A review of nanobody changes against the sporulation protein YabP

The surface that this binder covers on its target, YabP from Eubacteriales, is a mostly greasy patch on neighboring strands and the loops beside them, with a few polar and charged groups at its edge. YabP is a sporulation protein, and the chain used here may be one domain of it. The binder is a nanobody, a single antibody domain that reaches its target through three loops, CDR1, CDR2 and CDR3. Structures and outcomes alike came from a computational model that judged predicted interfaces; nothing was measured.

Target sequence: MTGQREIEHKIIIKDRKLLTVSGVKKVKSFDPKEIMLDTTKGRVTIKGRDLGVNNLNLEQSELEIEGQIDMLIYAASGSGESSKGVWEKIFK

Starting nanobody sequence: DVQLVESGGGLVHPGGSLRLSCAASGRTSGLLQAGWFRQAPGKDREFVAAINLILGTAYYADSVQGRFTISRDNDKNSVYLQMNSLKPEDTAVYYCAARKQLRHRFGPEDFAYWGRGTQVTVSS

A model of the two together, with the target as the first chain:
């Protein structure tokens, strides 16, 4: 599994308590209220309470998160100061 | 499976310092968190410090905050506890512990792998 083909990115959430993620490239940050991941389809932020990682296998690009899952957010285009102008244009 | 070996314990005067080491061997892939616990005579094993092995983020018991520093060396599969400003109440057997989860629960029952411990004695 090398070259240009990337592992499929999938998220399965069971009962808002267990979250399985494939296509994980990197854990960018971990906090019991927020976990930030780089995936083959971009950065995703999982927000919640009492979040933990049950299993992380970067060789297989898989991760399992357990806790109370409140929000799942993919990064939008443009972030920081340089991207404010684009968003303001779109929304006036 | 996973073996943990502590070293660096000993006898020190109050105000002194010691550095504990914990070397991991065996099937260490998948370890996500390591830490130190301690047990004084007649007391329950208590949490001292833990470290996220991926990000390096550290967590400390209130009783050691500011005096103890946990760190890791990925190349050596090792975790360290630098203990400064030692007090007689720090006297205990210190245990290295590890798990294949990241959690903000630090009970002894939450960790799967344990070393045999190393004695730290702080006495005048």
């Amino acid at each position: 599994m090398t070259g240009q083909r990337e592992i499929e990115h999938k998220i399965i959430i069971k009962d808002r308590k267990l979250l399985t993620v494939s296509g994980v490239k990197k854990v960018k940050s971990f906090d019991p209220k927020e976990i930030m991941l780089d995936t083959t389809k971009g950065r995703v932020t999982i927000k919640g309470r009492d979040l933990g990682v049950n299993n992380l296998n970067l060789e297989q690009s898989e991760l399992e998160i357990e806790g109370q899952i409140d929000m799942l957010i993919y990064a939008a285009s443009g972030s920081g100061e340089s991207s404010k102008g684009v968003w303001e244009k779109i929304f006036k | 499976d996973v073996q943990l070996v502590e070293s660096g314990g000993g006898l020190v005067h109050p105000g002194g310092s010691l550095r504990l080491s914990c070397a991991a061997s065996g099937r260490t892939s998948g370890l996500l968190q390591a830490g130190w616990f301690r047990q004084a005579p007649g007391k329950d094993r208590e949490f001292v410090a833990a470290i996220n092995l991926i990000l390096g983020t550290a967590y400390y018991a209130d009783s050691v905050q500011g005096r103890f520093t946990i760190s890791r060396d990925n190349d050596k599969n090792s975790v360290y506890l630098q203990m400064n400003s030692l007090k007689p109440e720090d006297t205990a057997v210190y245990y290295c512990a590890a798990r294949k989860q990241l959690r903000h629960r630090f009970g002894p029952e939450d960790f799967a792998y344990w070393g045999r411990g190393t004695q730290v004695t702080v006495s005048s």

Residues are numbered sequentially along each chain, not by an antibody scheme. In the starting model, the nanobody's CDR3 lay along the target's strand residues Gly52, Val53 and Asn54. Leu102 sat on the target's Phe30 and Val53 and paired with Val53 backbone to backbone, while Arg103 reached the target's Glu66. Gln101 rested on the target's Asn54 and His104 on its Pro32. From CDR2, Leu55 covered the target's Ser29 and Phe30, and Ile54 met its Leu56. Leu32 in CDR1 touched the target's Val53 and Leu56. Each mutant below was compared with the working design, the best found up to that point.

1. The first mutant carried Leu102Tyr, in the middle of CDR3. The old leucine lay against the target's Phe30 and Val53 and shared a backbone-to-backbone hydrogen bond with Val53. Set against the working design, the Leu102Tyr variant was predicted to come out far behind in affinity, and the change was dropped. The model did not settle on a position for the tyrosine. Its larger, partly polar side chain was probably a poor replacement for leucine in this greasy spot.

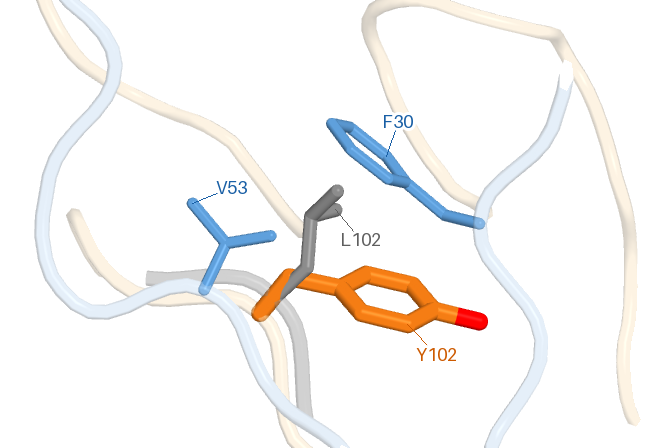
Close-up of Leu102Tyr near the target's Phe30 and Val53, with the old side chain in gray, the new one in orange and the target's residues in blue. Here and below, any dashes link polar atoms that lie close in one sampled model; the text counts only contacts that most of the models share.

2. The next mutant carried Asn52Phe, in CDR2. The asparagine had only grazed the target's Phe30. The outcome of Asn52Phe was a predicted destabilization of the complex with the target, so the working design stayed as it was. The new phenylalanine did lie against the target's Phe30, but the nanobody's Leu55 lost its own contact there. The bulky ring may have taken over a place that Leu55 already filled well.

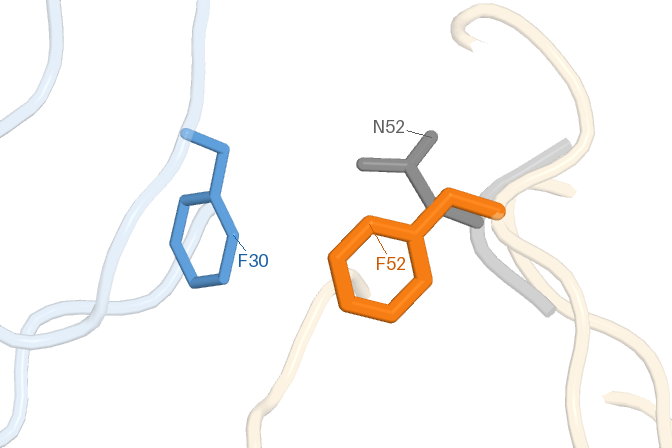
Close-up of Asn52Phe beside the target's Phe30.

3. This mutant carried Leu55Ser, also in CDR2. The leucine covered the target's Ser29 and Phe30. Leu55Ser was predicted to render the binder much less potent than the working design at binding the target, and it was not kept. No reliable placement emerged for the serine. A small, polar side chain likely offered the target's Phe30 too little greasy surface.

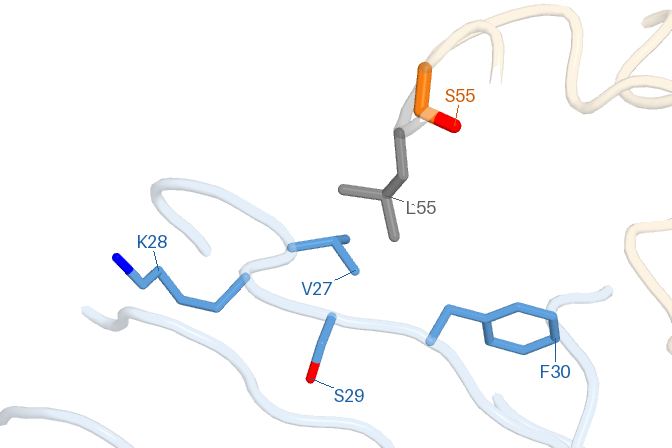
Close-up of Leu55Ser near the target's Val27, Lys28, Ser29 and Phe30.

4. Here the change was Arg103Gln, in CDR3. The arginine lay over the target's Gly52, formed a salt bridge with its Glu66, and hydrogen-bonded to its Asn54 and to the backbone of its Val53. The affinity of the Arg103Gln variant, set against the working design, was predicted to come out behind, and arginine was retained. The glutamine had no dependable position in the model. Being neutral, it could not replace the salt bridge to the target's Glu66, which may account for the loss.

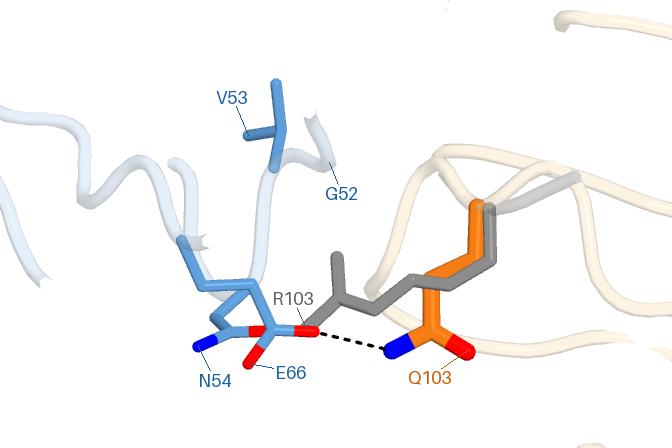
Close-up of Arg103Gln near the target's Gly52, Val53, Asn54 and Glu66.

5. This mutant returned to CDR2 with Leu55Val. As before, the leucine covered the target's Ser29 and Phe30. The outcome of Leu55Val was a large predicted destabilization of the complex with the target, and the working design kept its leucine. The model could not place the valine with confidence. Valine is also greasy, so hydrophobic character alone was apparently not enough at this position.

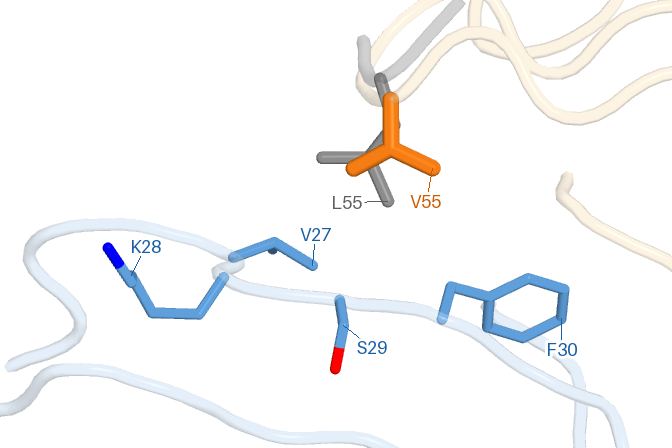
Close-up of Leu55Val near the target's Val27, Lys28, Ser29 and Phe30.

6. The change here was Tyr59Phe, toward the far end of CDR2, which removes only a hydroxyl group. The tyrosine had made marginal contact with the target's Phe30. Tyr59Phe was predicted to render the binder about as potent as the working design at binding the target, and it was not carried forward. The phenylalanine held no lasting contact with the target, and the nanobody's Arg103 lost its hydrogen bond to the backbone of the target's Val53. With so little contact at position 59 to begin with, there was probably little to lose there.

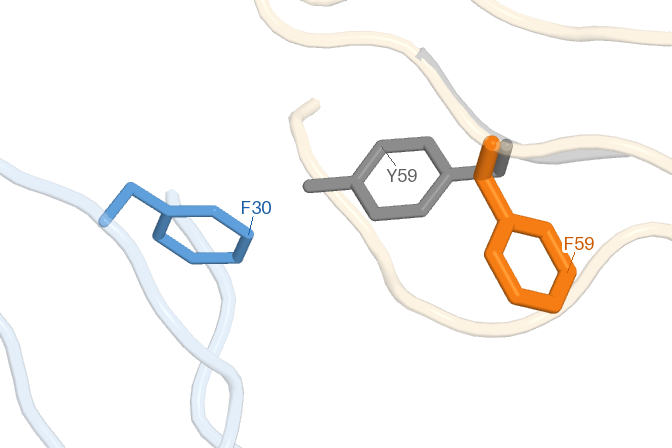
Close-up of Tyr59Phe near the target's Phe30.

7. This mutant carried Leu102His, at the CDR3 position that lay against the target's Phe30 and Val53 and paired with the Val53 backbone. Set against the working design, the Leu102His variant was predicted to come out far behind in affinity, and leucine stayed. The histidine's position was left unresolved. Its polar ring was likely a poor match for the greasy pair beneath it.

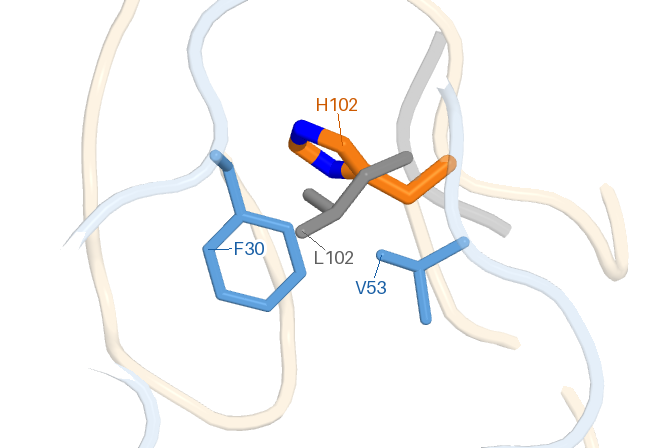
Close-up of Leu102His near the target's Phe30 and Val53.

8. The change here was Ile54Tyr, in CDR2. The isoleucine had rested on the target's Leu56. The outcome of Ile54Tyr was a predicted stabilization of the complex with the target, and the change was carried forward into the working design. The tyrosine lay against the target's Val27, Leu56 and Leu58, and its side chain hydrogen-bonded to the backbone of Val27. Tyrosine's mix of aromatic surface and a polar hydroxyl plausibly suited this spot, where greasy side chains sit beside exposed backbone.

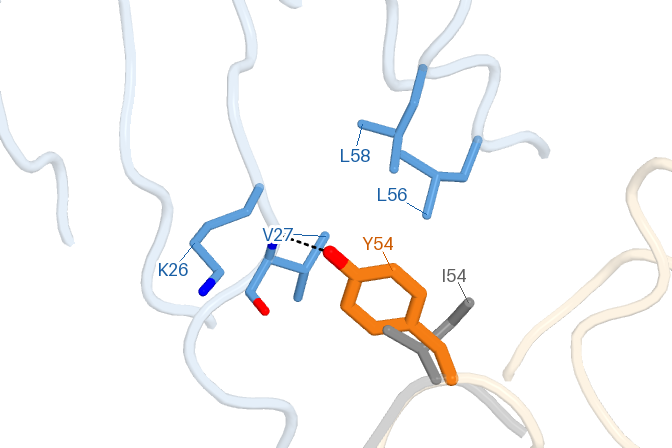
Close-up of Ile54Tyr near the target's Lys26, Val27, Leu56 and Leu58.

9. This mutant added Gln33Thr, in CDR1 next to Leu32. The glutamine had no lasting contact with the target. Gln33Thr was predicted to render the binder more potent than the working design at binding the target, so threonine joined Tyr54 in the working design. The threonine made no lasting contact either, and the contacts do not explain the gain.

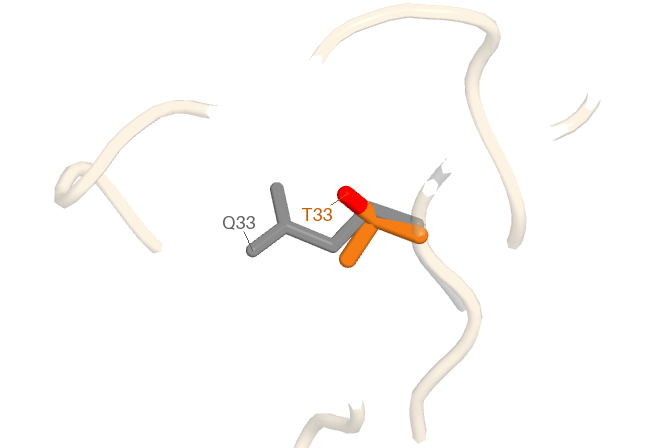
Close-up of Gln33Thr, with no target residue near enough to be drawn.

10. The change here was Leu32Ser, in CDR1. In the working design of this stage, the leucine sat on the target's Leu56. The affinity of the Leu32Ser variant, set against the working design, was predicted to come out far behind, and the change was dropped. The serine still touched the target's Leu56, but the nanobody's Tyr54 lost its hydrogen bond to the backbone of the target's Val27. Serine, small and polar, probably covered the target's leucine less well.

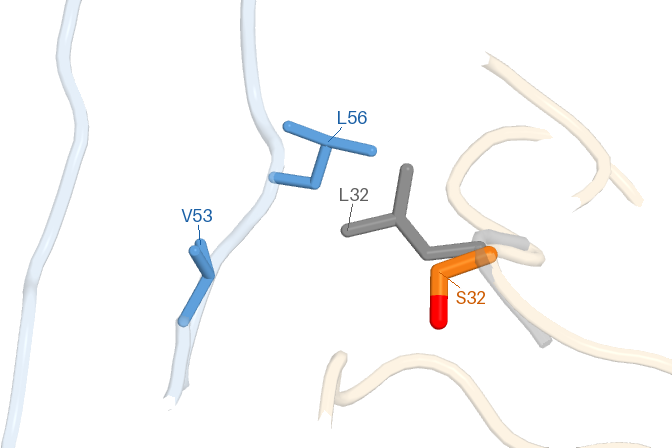
Close-up of Leu32Ser near the target's Val53 and Leu56.

11. This mutant carried Leu102Arg, again where CDR3 met the target's Phe30 and Val53 and paired with the Val53 backbone. The outcome of Leu102Arg was a large predicted destabilization of the complex with the target, and leucine was kept. The model gave no trustworthy position for the arginine. A long, charged side chain was likely ill suited to a spot lined by greasy residues.

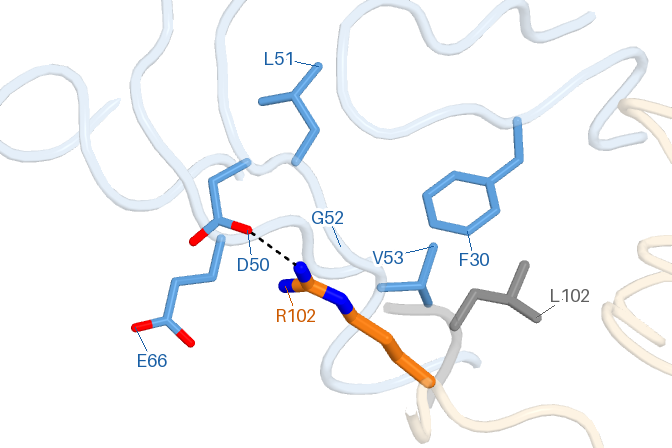
Close-up of Leu102Arg near the target's Phe30, Asp50, Leu51, Gly52, Val53 and Glu66.

12. The change here was Leu55Asn, in CDR2, where the leucine covered the target's Ser29 and Phe30. Leu55Asn was predicted to render the binder much less potent than the working design at binding the target, and it was rejected. The asparagine kept no lasting contact with the target. The nanobody's Gln101 gained a hydrogen bond to the target's Asn54, evidently without making up the loss. A polar side chain was probably a poor partner for the target's Phe30.

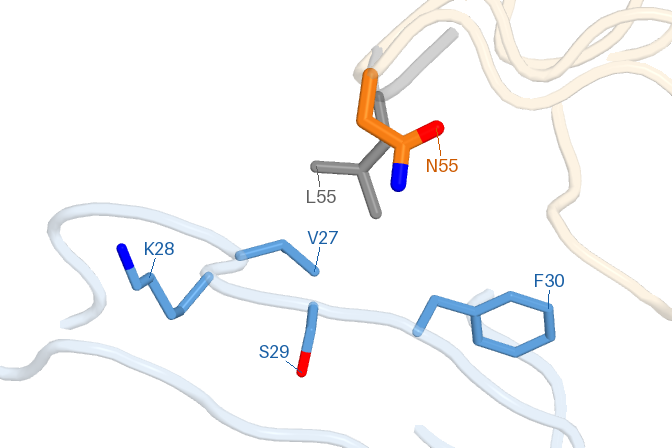
Close-up of Leu55Asn near the target's Val27, Lys28, Ser29 and Phe30.

13. This mutant carried Leu55Ile, a swap between side chains of the same size and similar greasiness. The leucine's partners were still the target's Ser29 and Phe30. Set against the working design, the Leu55Ile variant was predicted to come out far behind in affinity, and leucine remained. The isoleucine touched the same target residues, so the contacts do not account for the drop. The different branching of the side chain may matter, but that is only a guess.

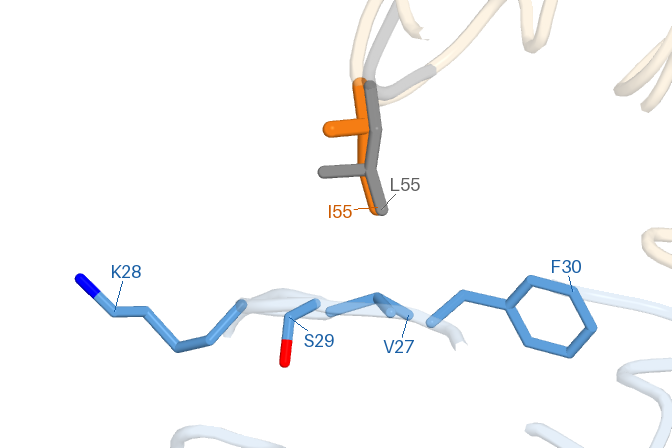
Close-up of Leu55Ile near the target's Val27, Lys28, Ser29 and Phe30.

14. The change here was Tyr54Ser, at the CDR2 position altered earlier. The tyrosine lay on the target's Val27 and Leu56 and hydrogen-bonded to the Val27 backbone. The outcome of Tyr54Ser was a large predicted destabilization of the complex with the target, and tyrosine was kept. The serine only brushed the target's Val27, although the nanobody's Leu55 picked up contact with the target's Lys28. Losing both the aromatic surface and the hydrogen bond likely explains much of the drop.

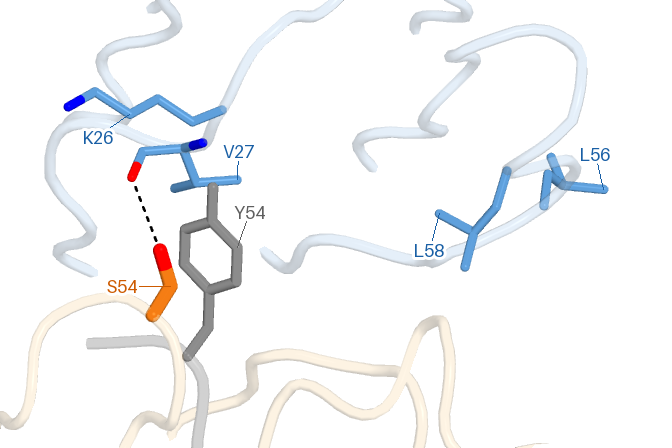
Close-up of Tyr54Ser near the target's Lys26, Val27, Leu56 and Leu58.

15. This mutant carried Arg103Ile, in CDR3. By this stage the arginine lay over the target's Gly52 and held the salt bridge to its Glu66. Arg103Ile was predicted to render the binder less potent than the working design at binding the target, and it was not kept. The isoleucine made slight contact with the target's Phe30 and Gly52, while the nanobody's Gln101 gained a hydrogen bond to the target's Asn54. An uncharged side chain left the target's Glu66 without its partner, a likely cause of the loss.

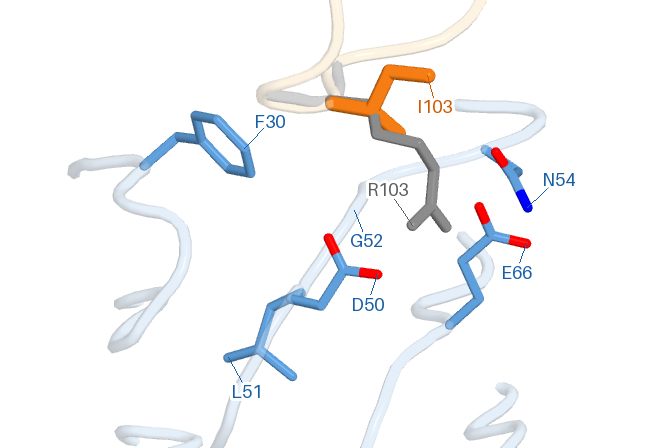
Close-up of Arg103Ile near the target's Phe30, Asp50, Leu51, Gly52, Asn54 and Glu66.

16. The change here was Tyr54Trp, in CDR2, where the tyrosine met the target's Val27 and Leu56 and hydrogen-bonded to the Val27 backbone. The affinity of the Tyr54Trp variant, set against the working design, was predicted to come out far behind, and tyrosine stayed. The tryptophan spread over the target's Lys26, Val27, Leu56 and Leu58, and the nanobody's Gln101 newly touched the target's Val53, but the hydrogen bond to Val27 was gone. Its loss may have outweighed the broader coverage.

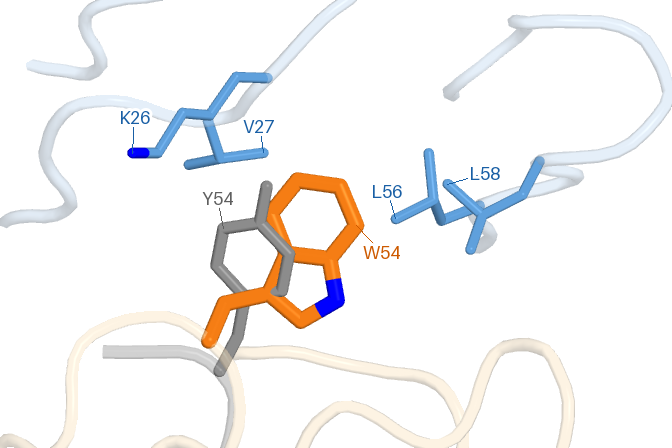
Close-up of Tyr54Trp near the target's Lys26, Val27, Leu56 and Leu58.

17. This mutant carried Leu32Phe, in CDR1, where the leucine sat on the target's Leu56. The outcome of Leu32Phe was a large predicted destabilization of the complex with the target, and the change was dropped. The phenylalanine reached both Val53 and Leu56 of the target, so the contacts do not explain the result. The larger ring may have fitted poorly, though nothing in the model shows this directly.

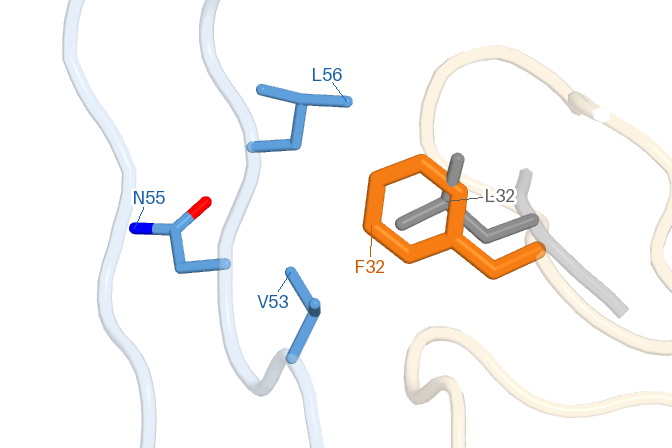
Close-up of Leu32Phe near the target's Val53, Asn55 and Leu56.

18. The change here was Arg103Gly, in CDR3, where the arginine lay over the target's Gly52 and bridged to its Glu66. Arg103Gly was predicted to render the binder much less potent than the working design at binding the target, and arginine was kept. The glycine only skimmed the target's Phe30. With no side chain, it could offer neither the charge nor the reach of arginine, which probably explains the drop.

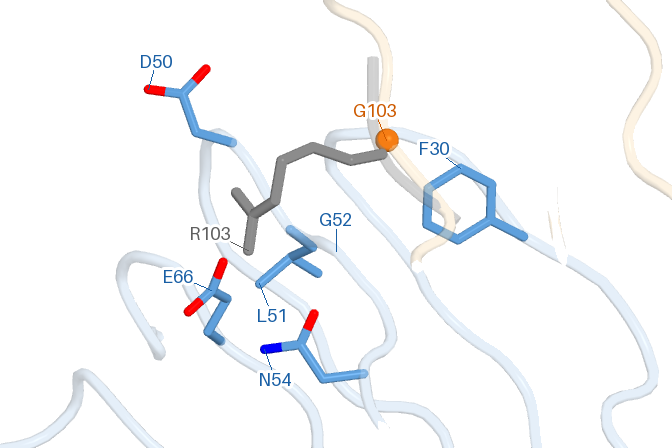
Close-up of Arg103Gly near the target's Phe30, Asp50, Leu51, Gly52, Asn54 and Glu66.

The best design overall was therefore the starting nanobody with Ile54Tyr and Gln33Thr. It was predicted to bind far better than the start, through an interface modelled with moderate confidence. Whether it binds in reality is unknown.

Final nanobody sequence: DVQLVESGGGLVHPGGSLRLSCAASGRTSGLLTAGWFRQAPGKDREFVAAINLYLGTAYYADSVQGRFTISRDNDKNSVYLQMNSLKPEDTAVYYCAARKQLRHRFGPEDFAYWGRGTQVTVSS

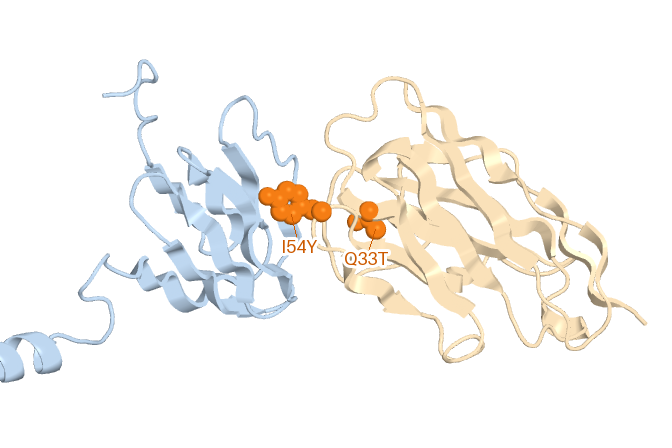
The whole final complex, with the target in pale blue, the nanobody in pale orange and the side chains that differ from the start, Tyr54 and Thr33, as orange spheres.

What this target wants from a binder, as far as the predictions go, is a greasy center with a few well-placed polar contacts. At nanobody positions 102 and 55, which face the target's Phe30, they favored leucine. Tyrosine, histidine and arginine all fared far worse at 102, as did serine, asparagine, valine and even isoleucine at 55, so a merely similar side chain is a risk there. Position 32, against the target's Leu56, also favored leucine over both a small polar residue and a larger aromatic one.

Position 54 favored tyrosine, which combined greasy contact with a hydrogen bond to the backbone of the target's Val27. Isoleucine, serine and tryptophan all ranked lower, and none of them made that bond. Position 103 favored arginine, the only residue tried there that could pair its charge with the target's Glu66; glutamine, isoleucine and glycine all lost ground.

Other positions leave more doubt. Threonine at 33 was favored over glutamine without touching the target, so its benefit has no visible cause. Phenylalanine at 52 looked unhelpful, perhaps because it intruded on Leu55, while position 59 tolerated the loss of its hydroxyl. In the final model, the nanobody's Gln101 and His104 still rested on the target's Asn54 and Pro32, and its Arg105 formed a salt bridge with the target's Asp50, but none of these was varied, so their importance remains open. The predictions also caution against judging a change by coverage alone: Tyr54Trp and Leu32Phe both touched more of the target and still fell far behind.